The binder covers a largely helical surface of a DUF7848 domain-containing protein from Actinomycetes, where cysteine and aromatic side chains lie among charged and polar ones, with a loop at either end. The binder is an antibody Fv, numbered sequentially along each chain. All structures and binding effects here are computed rather than measured, and may be mistaken.

Target: MLNWTISHDSAPDAPPTRHMFRCLGEDEDGKPCGAEGPVVEDFQEAQCWPFEHLREHQDHRSFAHVAEVPWLMIPEEEPS

Starting design: VH: EVQLQQSGPVLVKPGASVKISCKASGYDFTYLHMHWVRQSNGKSLEWIGRIVPMDGATSYKHNFKDKASLTVDKSSSTAYMELHSLTSEDSAVYYCARFIFDYWGQGTTLTVSS VL: QAVVTQESALTTSPGETVTLTCRSSTGAVTTSNMPNWVQEKPDHLFTGLIAGTSFRLPGVPARFSGSLIGDKAALTITGAQTEDEAIYFCALFYNTVDVFGGGTKLTVL

The two are predicted to dock like this:
Amino acid sequence: MLNWTISHDSAPDAPPTRHMFRCLGEDEDGKPCGAEGPVVEDFQEAQCWPFEHLREHQDHRSFAHVAEVPWLMIPEEEPS
Amino acid sequence: EVQLQQSGPVLVKPGASVKISCKASGYDFTYLHMHWVRQSNGKSLEWIGRIVPMDGATSYKHNFKDKASLTVDKSSSTAYMELHSLTSEDSAVYYCARFIFDYWGQGTTLTVSS
Amino acid sequence: QAVVTQESALTTSPGETVTLTCRSSTGAVTTSNMPNWVQEKPDHLFTGLIAGTSFRLPGVPARFSGSLIGDKAALTITGAQTEDEAIYFCALFYNTVDVFGGGTKLTVL
């Protein structure tokens, strides 16, 4: 019987973690902004885009951080 | 690695127009604003304007509104600044600078000489 | 029309803490002005240091920090090094435009 676990994929060929920020603010008519910054591999770099967006929309102060982190399902099975 | 590569130095006569290029690489050009800034000999930096590559929207400092025209070519990841009706007072080094001024081009020296 | 004012020159020594300031002619500098700090090294080599008052840009040494002090934006170098000898510009945002200060020449002796 296979039992499965899940873990971060730390293999040398794993896809990289990717980061993006999305505006959660609303436009003047109450419509969600939803603007998105670039997807990048460096988290500190991803944090830069909200500063640019805020310059254009000083009332848009709420953001979501969206990350794609590679994960693997690993079978917990007997040695074979 | 982010790079902003500007076109080479320019020598022109008064009254001419010039177009300076800034080719971006190492990031998604369409997502980030591009600023243009000049440095006159012995002077502080002057912000000229910025362009949003996604839709071409521009903002200019008032005194540059009739002097500069900013455009982009998304397919080549290149920003352009055209300068009009040049005078000797426009002689300066012109820079493109990305988004929150984190990366700058190497500068383009403009000399306007009678 | 806004004028942004910086010290014209400051001298410090290696290991010392030095603070550069950035003042607005329109009043107190606030987070709405989104203060930016930029370093110019010889031969027109510009790099960004700080955005949005205190956000240290990727790759910038931890000895650089940004803040608001009183009515001014400030850049503090804690433990200055000889390679920090440069010209430092601040930029303040006013609605849709940026205005640069005159720059501070920092000498490290």

Binder residues are marked VH or VL, and unmarked residues belong to the target. At the start, CDR-H1 reaches the loop at Gly37 and Pro38, CDR-H3 and CDR-L2 meet around Cys48, and CDR-L1 and CDR-L3 flank Arg55. Each mutant is made from and compared with the baseline, the best design so far.

## Mutant 1

Changing VH Ile100 to Leu and VL Met34 to Phe helps predicted binding. In CDR-H3, the leucine keeps isoleucine's contact with Cys48 and also reaches Phe51. In CDR-L1, the phenylalanine lies against Phe51, Leu54 and Arg55, as methionine does. Together they probably fit this nonpolar patch more closely, and both enter the baseline.

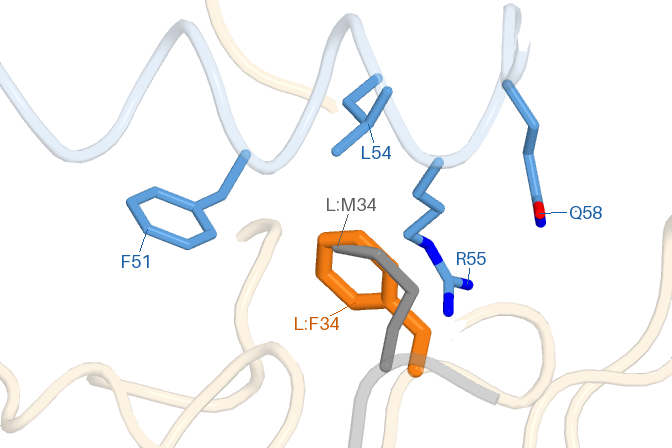
VL Met34 to Phe beside Phe51, Leu54, Arg55 and Gln58, with the old side chain gray, the new one orange and target residues blue. These views use one predicted model apiece and draw its polar contacts as dashes; the text counts only contacts that most of the models share.

## Mutant 2

The model says that VH His33 to Phe with VH Phe99 to Trp greatly weakens the interface. In the baseline, the histidine touches Glu52 and Glu56, with a backbone hydrogen bond to the former, while the phenylalanine rests on Cys48 and Glu52. The mutant cannot be placed reliably, so crowding near these acids is only a possible cause.

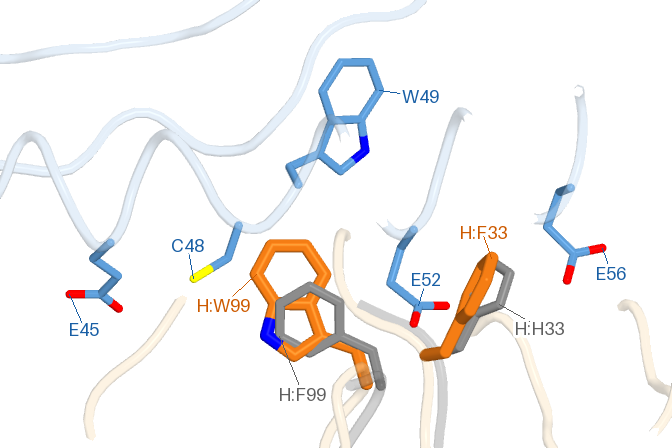
VH His33 to Phe and VH Phe99 to Trp near Cys48, Trp49, Glu52 and Glu56.

## Mutant 3

With VH Leu32 to His, VH Phe99 to Asn and VL Thr96 to Lys, predicted binding improves. Histidine hydrogen-bonds to Glu52, which the leucine only grazes. Asparagine gives up Cys48 but stays against Glu52, and the lysine just brushes Glu56. VH Leu100 gains contact with Glu52 as VH His33 stops packing there, and VL Phe34 leaves Leu54. More polar surroundings plausibly suit the Glu52 carboxylate. All three edits are carried forward.

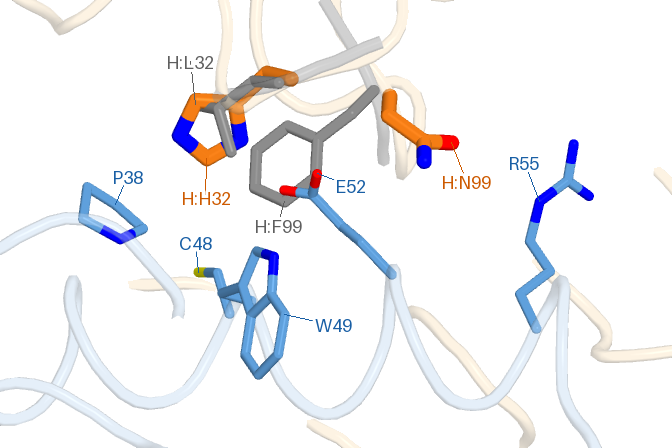
VH Leu32 to His and VH Phe99 to Asn near Pro38, Cys48, Trp49 and Glu52.

## Mutant 4

Were the binder to take on VL Phe55 to Tyr, VL Arg56 to Lys and VL Asp98 to Leu, the expected result would be a large loss of binding. The original phenylalanine covers Gln47, Cys48 and Phe51, the arginine skims Gln44, and the aspartate forms a salt bridge with Arg55. No dependable pose emerges, but leucine cannot supply that charge, which may contribute.

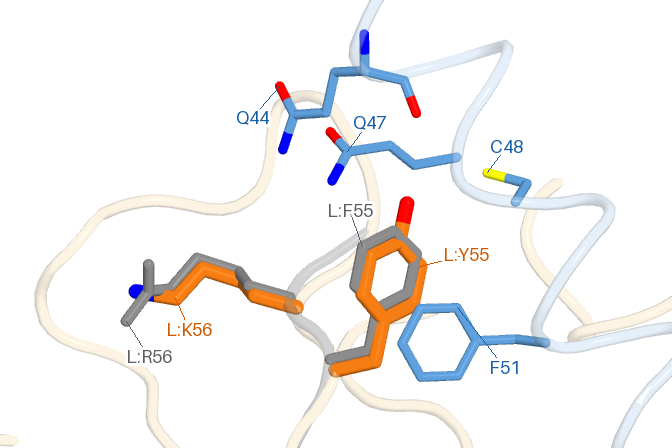
VL Phe55 to Tyr and VL Arg56 to Lys, laid onto the baseline pose beside Gln44, Gln47, Cys48 and Phe51.

## Mutant 5

With VH Tyr31 to Val, VH His35 to Trp and VL Ser32 to His, modelled affinity appears far lower than the baseline's. Valine reaches Pro38 but not Gly37, and the new histidine keeps the backbone hydrogen bond to Gln58 while losing serine's additional one. Tryptophan adds packing on Arg55, but VH His32 no longer packs against Glu52. The losses apparently outweigh the gain.

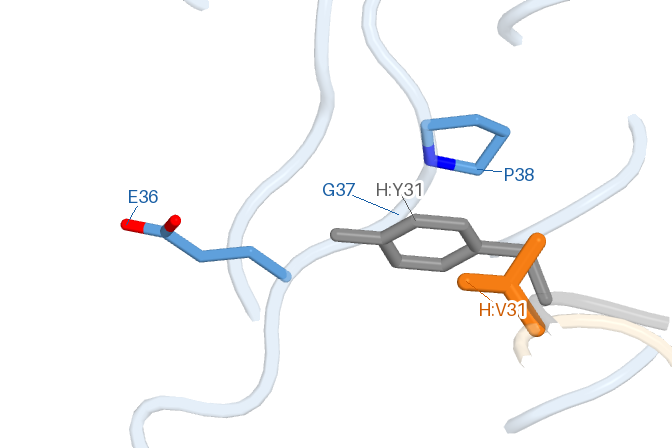
VH Tyr31 to Val beside Glu36, Gly37 and Pro38.

## Mutant 6

Changing VH Tyr31 to Leu and VH Leu100 to Met hurts computed binding. The new leucine misses Gly37, and methionine leaves Cys48, Phe51 and Glu52 for Arg55. Contacts shift elsewhere too, and the baseline's salt bridge from VH Arg98 to Glu45 is lost, suggesting that the Fv sits differently on the helix.

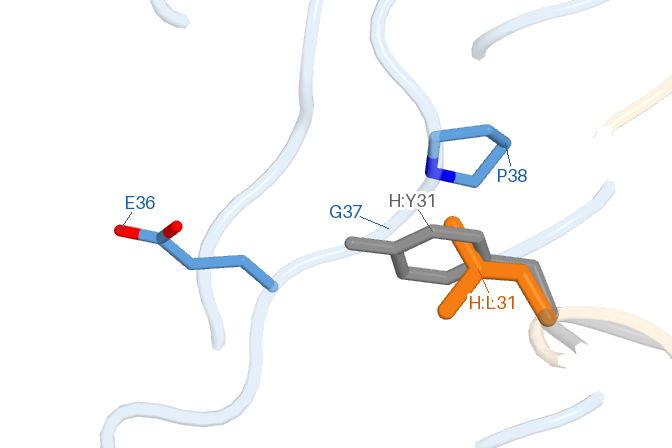
VH Tyr31 to Leu beside Glu36, Gly37 and Pro38.

## Mutant 7

According to the model, VH His32 to Leu, VH Asn99 to Phe and VH Leu100 to Ile weaken the interface severely. These reversions restore packing on Pro38 and Trp49, but remove the histidine's hydrogen bond to Glu52 and leave Phe51 untouched by VH position 100 and VL Phe34. Those particular contacts seem worth more than the recovered packing.

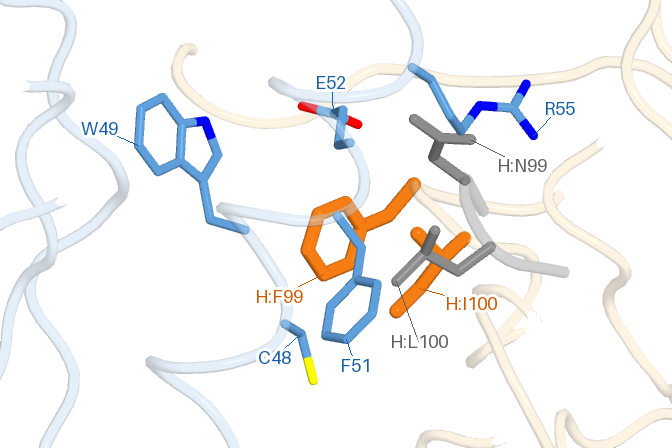
VH Leu100 to Ile and VH Asn99 to Phe near Cys48, Trp49, Phe51 and Glu52.

## Mutant 8

Predicted binding with VL Ser32 to Lys and VL Phe34 to Asp worsens. Aspartate gains a salt bridge to Arg55 but abandons Phe51, and lysine retains only the backbone bond to Gln58. The bridge from VH Arg98 to Glu45 also goes. A new charge pair apparently cannot repay these losses.

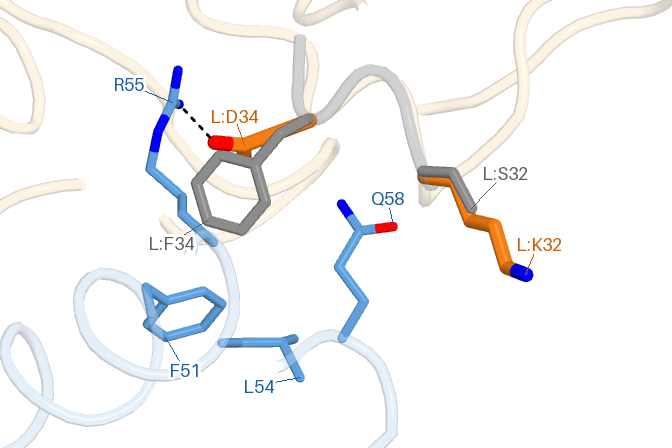
VL Phe34 to Asp and VL Ser32 to Lys near Phe51, Leu54, Arg55 and Gln58.

## Mutant 9

Adopting VH Tyr31 to Glu, VH Asn99 to Lys and VL Pro58 to Ser would bring a large predicted loss of binding. The tyrosine normally covers Gly37 and Pro38, the asparagine meets Glu52, and the proline rests on Gln44 and Cys48. The mutant's placement is too uncertain to show which change matters.

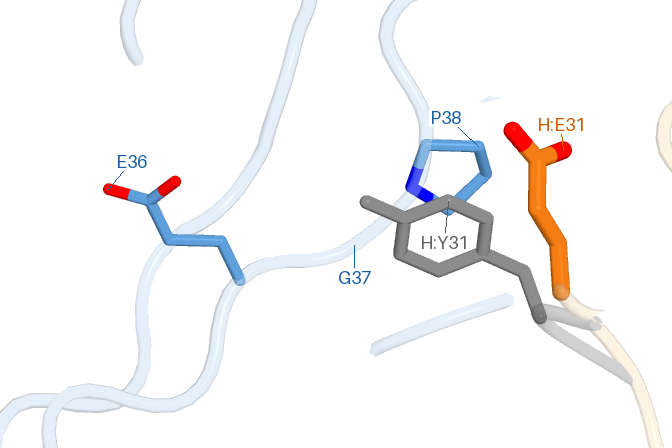
VH Tyr31 to Glu beside Glu36, Gly37 and Pro38.

## Mutant 10

With VH Tyr31 to Arg and VH His35 to Arg, computed affinity seems much lower. The edits remove the ring over Gly37 and Pro38 and put a positive charge where histidine grazes Arg55. Repulsion is conceivable, but there is no trustworthy pose to confirm it.

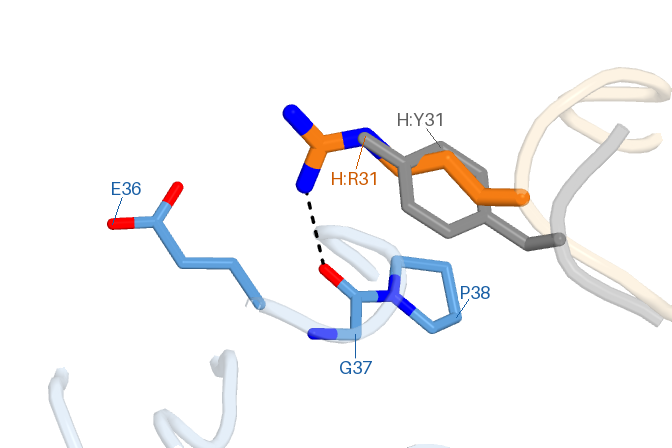
VH Tyr31 to Arg beside Glu36, Gly37 and Pro38.

## Mutant 11

Evaluated together, VH Arg98 to Tyr, VL Arg56 to Gln and VL Leu57 to Val hurt predicted binding. Tyrosine loses the salt bridge to Glu45 and finds no lasting partner, while VH Asn99 slips off Glu52. Both CDR-L2 positions make only marginal contact before and after, so the lost bridge is the likelier cause.

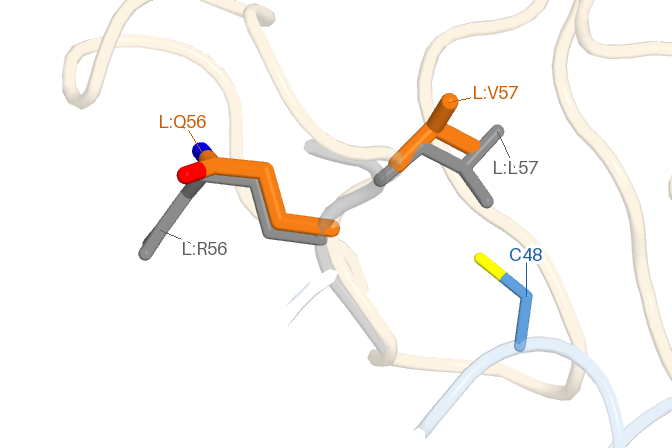
VL Arg56 to Gln and VL Leu57 to Val near Cys48.

## Mutant 12

The model finds that VH Tyr31 to Trp with VL Phe93 to Gln weakens the interface sharply. Tryptophan still covers Gly37 and Pro38, whereas glutamine, in CDR-L3, trades packing on Arg55 for a hydrogen bond to Gln58. Arginine often lies favorably against an aromatic face, so that trade may be costly, though tryptophan's bulk could also count.

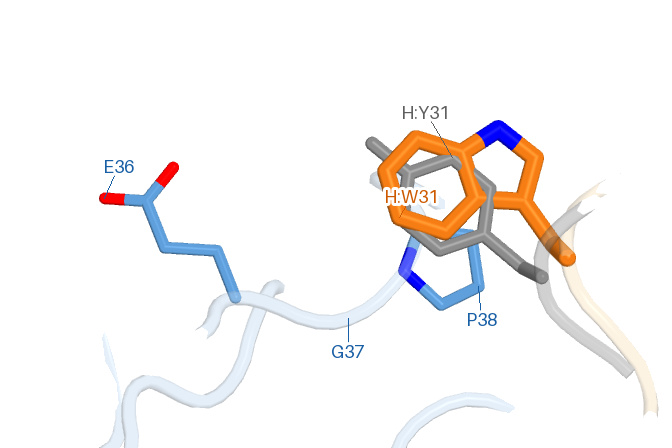
VH Tyr31 to Trp beside Glu36, Gly37 and Pro38.

## Mutant 13

With VH Leu100 to Phe, VL Ser32 to Asp and VL Phe93 to Tyr, modelled binding worsens greatly. The new phenylalanine exchanges Cys48 for Arg55, aspartate loses the hydrogen bonds to Gln58, and VL Phe34 leaves Phe51. Tyrosine stays on Arg55 and adds hydrogen bonds to its backbone and to Glu56, so the other edits more probably carry the cost.

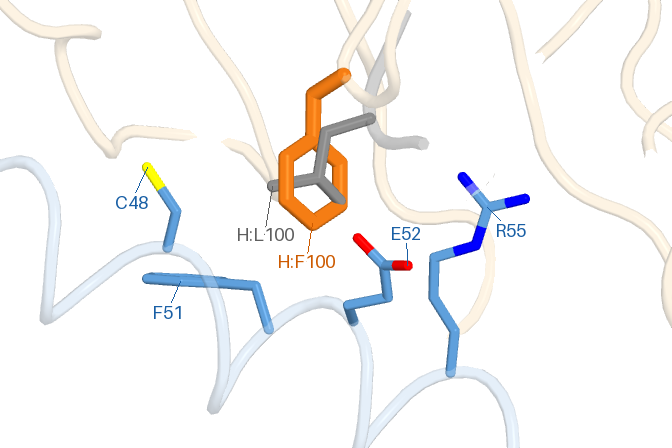
VH Leu100 to Phe near Cys48, Phe51, Glu52 and Arg55.

## Mutant 14

Were the binder to carry VH His32 to Tyr, VH His33 to Asn and VH Asn99 to Phe, predicted binding would be about unchanged. Tyrosine turns from Glu52 to touch Pro38 and bond with Glu45. The new asparagine hydrogen-bonds to Glu52 and Glu56, and phenylalanine covers Cys48, Trp49 and Glu52. Glu52 thus keeps a polar partner, which may explain the tie. The baseline stays as it is.

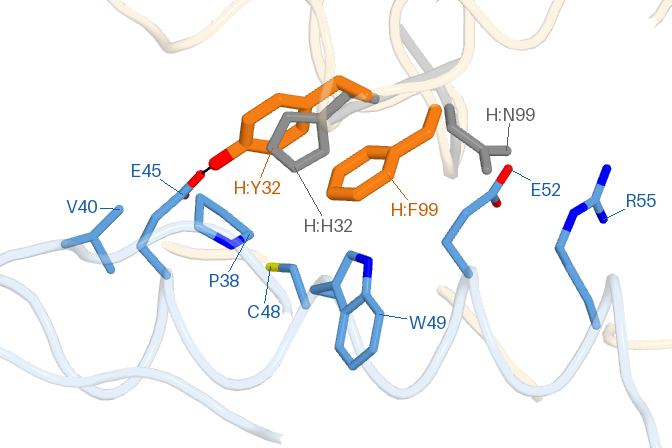
VH His32 to Tyr and VH Asn99 to Phe near Pro38, Glu45, Cys48, Trp49 and Glu52.

## Mutant 15

With VH Tyr31 to Phe, VL Phe55 to Asp and VL Phe93 to Trp, expected affinity looks far lower. The original rings cover the Pro38 loop, the patch around Cys48, and Arg55, respectively. The mutant has no well-defined pose, although a carboxylate facing Cys48 and Phe51 is a plausible liability.

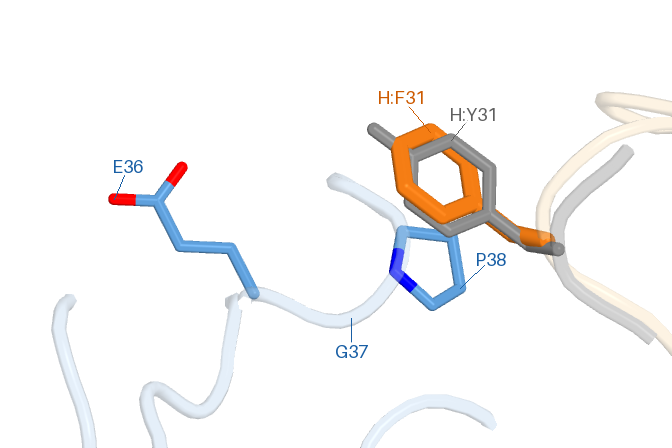
VH Tyr31 to Phe beside Glu36, Gly37 and Pro38.

## Mutant 16

Changing VH Tyr31 to His, VL Phe55 to Val and VL Phe93 to Leu hurts modelled binding. Histidine and leucine keep their predecessors' partners, but the short valine holds only Phe51, losing Gln47 and Cys48. This reduced coverage, along with loss of the bridge from VH Arg98 to Glu45, may explain the decline.

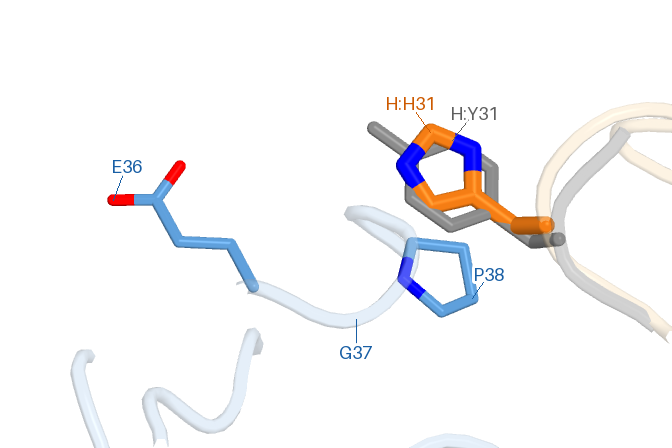
VH Tyr31 to His beside Glu36, Gly37 and Pro38.

## Mutant 17

The model says that VH Val52 to Asp, VH Asp102 to Ser and VL Phe93 to Tyr greatly strengthen the interface. Tyrosine preserves the packing on Arg55 and adds a hydrogen bond to Glu56, which loses its salt bridge with VH Arg50. Neither edited VH position makes steady target contact before or after. The added hydroxyl probably helps, but it is never tested alone, and the contacts do not explain so large a gain. All three edits join the baseline.

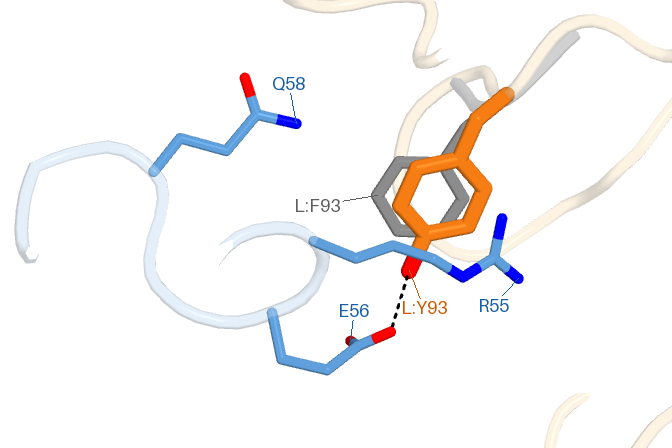
VL Phe93 to Tyr beside Arg55, Glu56 and Gln58.

## Mutant 18

Taking on VH Leu100 to Phe and VL Asp98 to Gly would cause a large loss of predicted binding. A bulkier ring replaces the leucine lying against Cys48, Phe51 and Glu52, and glycine cannot form the salt bridge to Arg55. Either could be responsible, and no reliable structure distinguishes them.

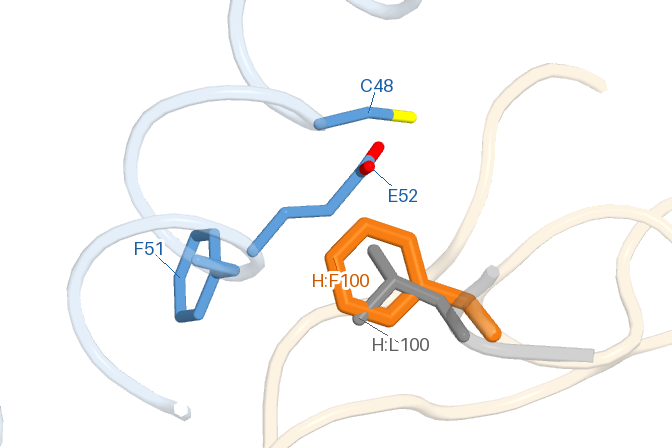
VH Leu100 to Phe, laid onto the baseline pose beside Cys48, Phe51 and Glu52.

## What the target favors

The best design is mutant 17, predicted to bind far better than the start, with a confidently modelled interface. It carries VH His32, VH Asp52, VH Asn99, VH Leu100, VH Ser102, VL Phe34, VL Tyr93 and VL Lys96.

Final design: VH: EVQLQQSGPVLVKPGASVKISCKASGYDFTYHHMHWVRQSNGKSLEWIGRIDPMDGATSYKHNFKDKASLTVDKSSSTAYMELHSLTSEDSAVYYCARNLFSYWGQGTTLTVSS VL: QAVVTQESALTTSPGETVTLTCRSSTGAVTTSNFPNWVQEKPDHLFTGLIAGTSFRLPGVPARFSGSLIGDKAALTITGAQTEDEAIYFCALYYNKVDVFGGGTKLTVL

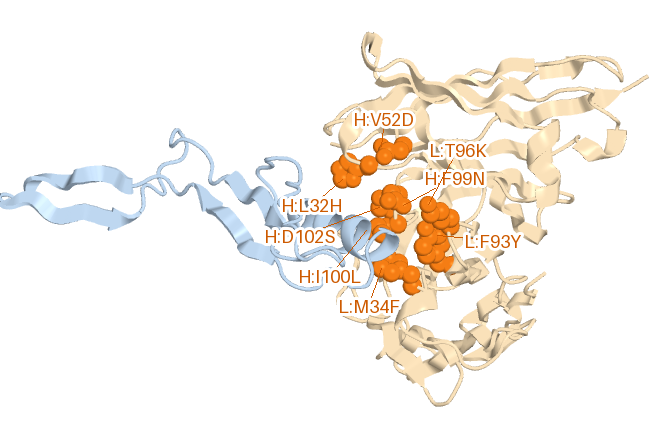
The final complex, with the target pale blue, the binder pale orange and side chains that differ from the start as orange spheres.

Because the edits come in groups, preferences at single positions are inferences. The predictions favor nonpolar cover over the Cys48 and Phe51 patch, supplied by VH Leu100, VL Phe34 and VL Phe55, with VL Pro58 alongside. Around it, they favor matched polar partners: VH His32 and VH Asn99 hydrogen-bonding to Glu52, VH Arg98 pairing with Glu45, and VL Asp98 pairing with Arg55. VL Tyr93 offers both a ring for Arg55 and a hydroxyl for Glu56. At the flanking loops, they favor VH Tyr31 over Gly37 and Pro38, and the small, polar VL Ser32 at Gln58.

The predictions tolerate a different hydrogen-bond donor for Glu52. They disfavor designs that break the salt bridge to Glu45 or Arg55, put carboxylates against the nonpolar patch, change the shape of VH Leu100, or replace VH Tyr31, VL Ser32 or VL Phe55.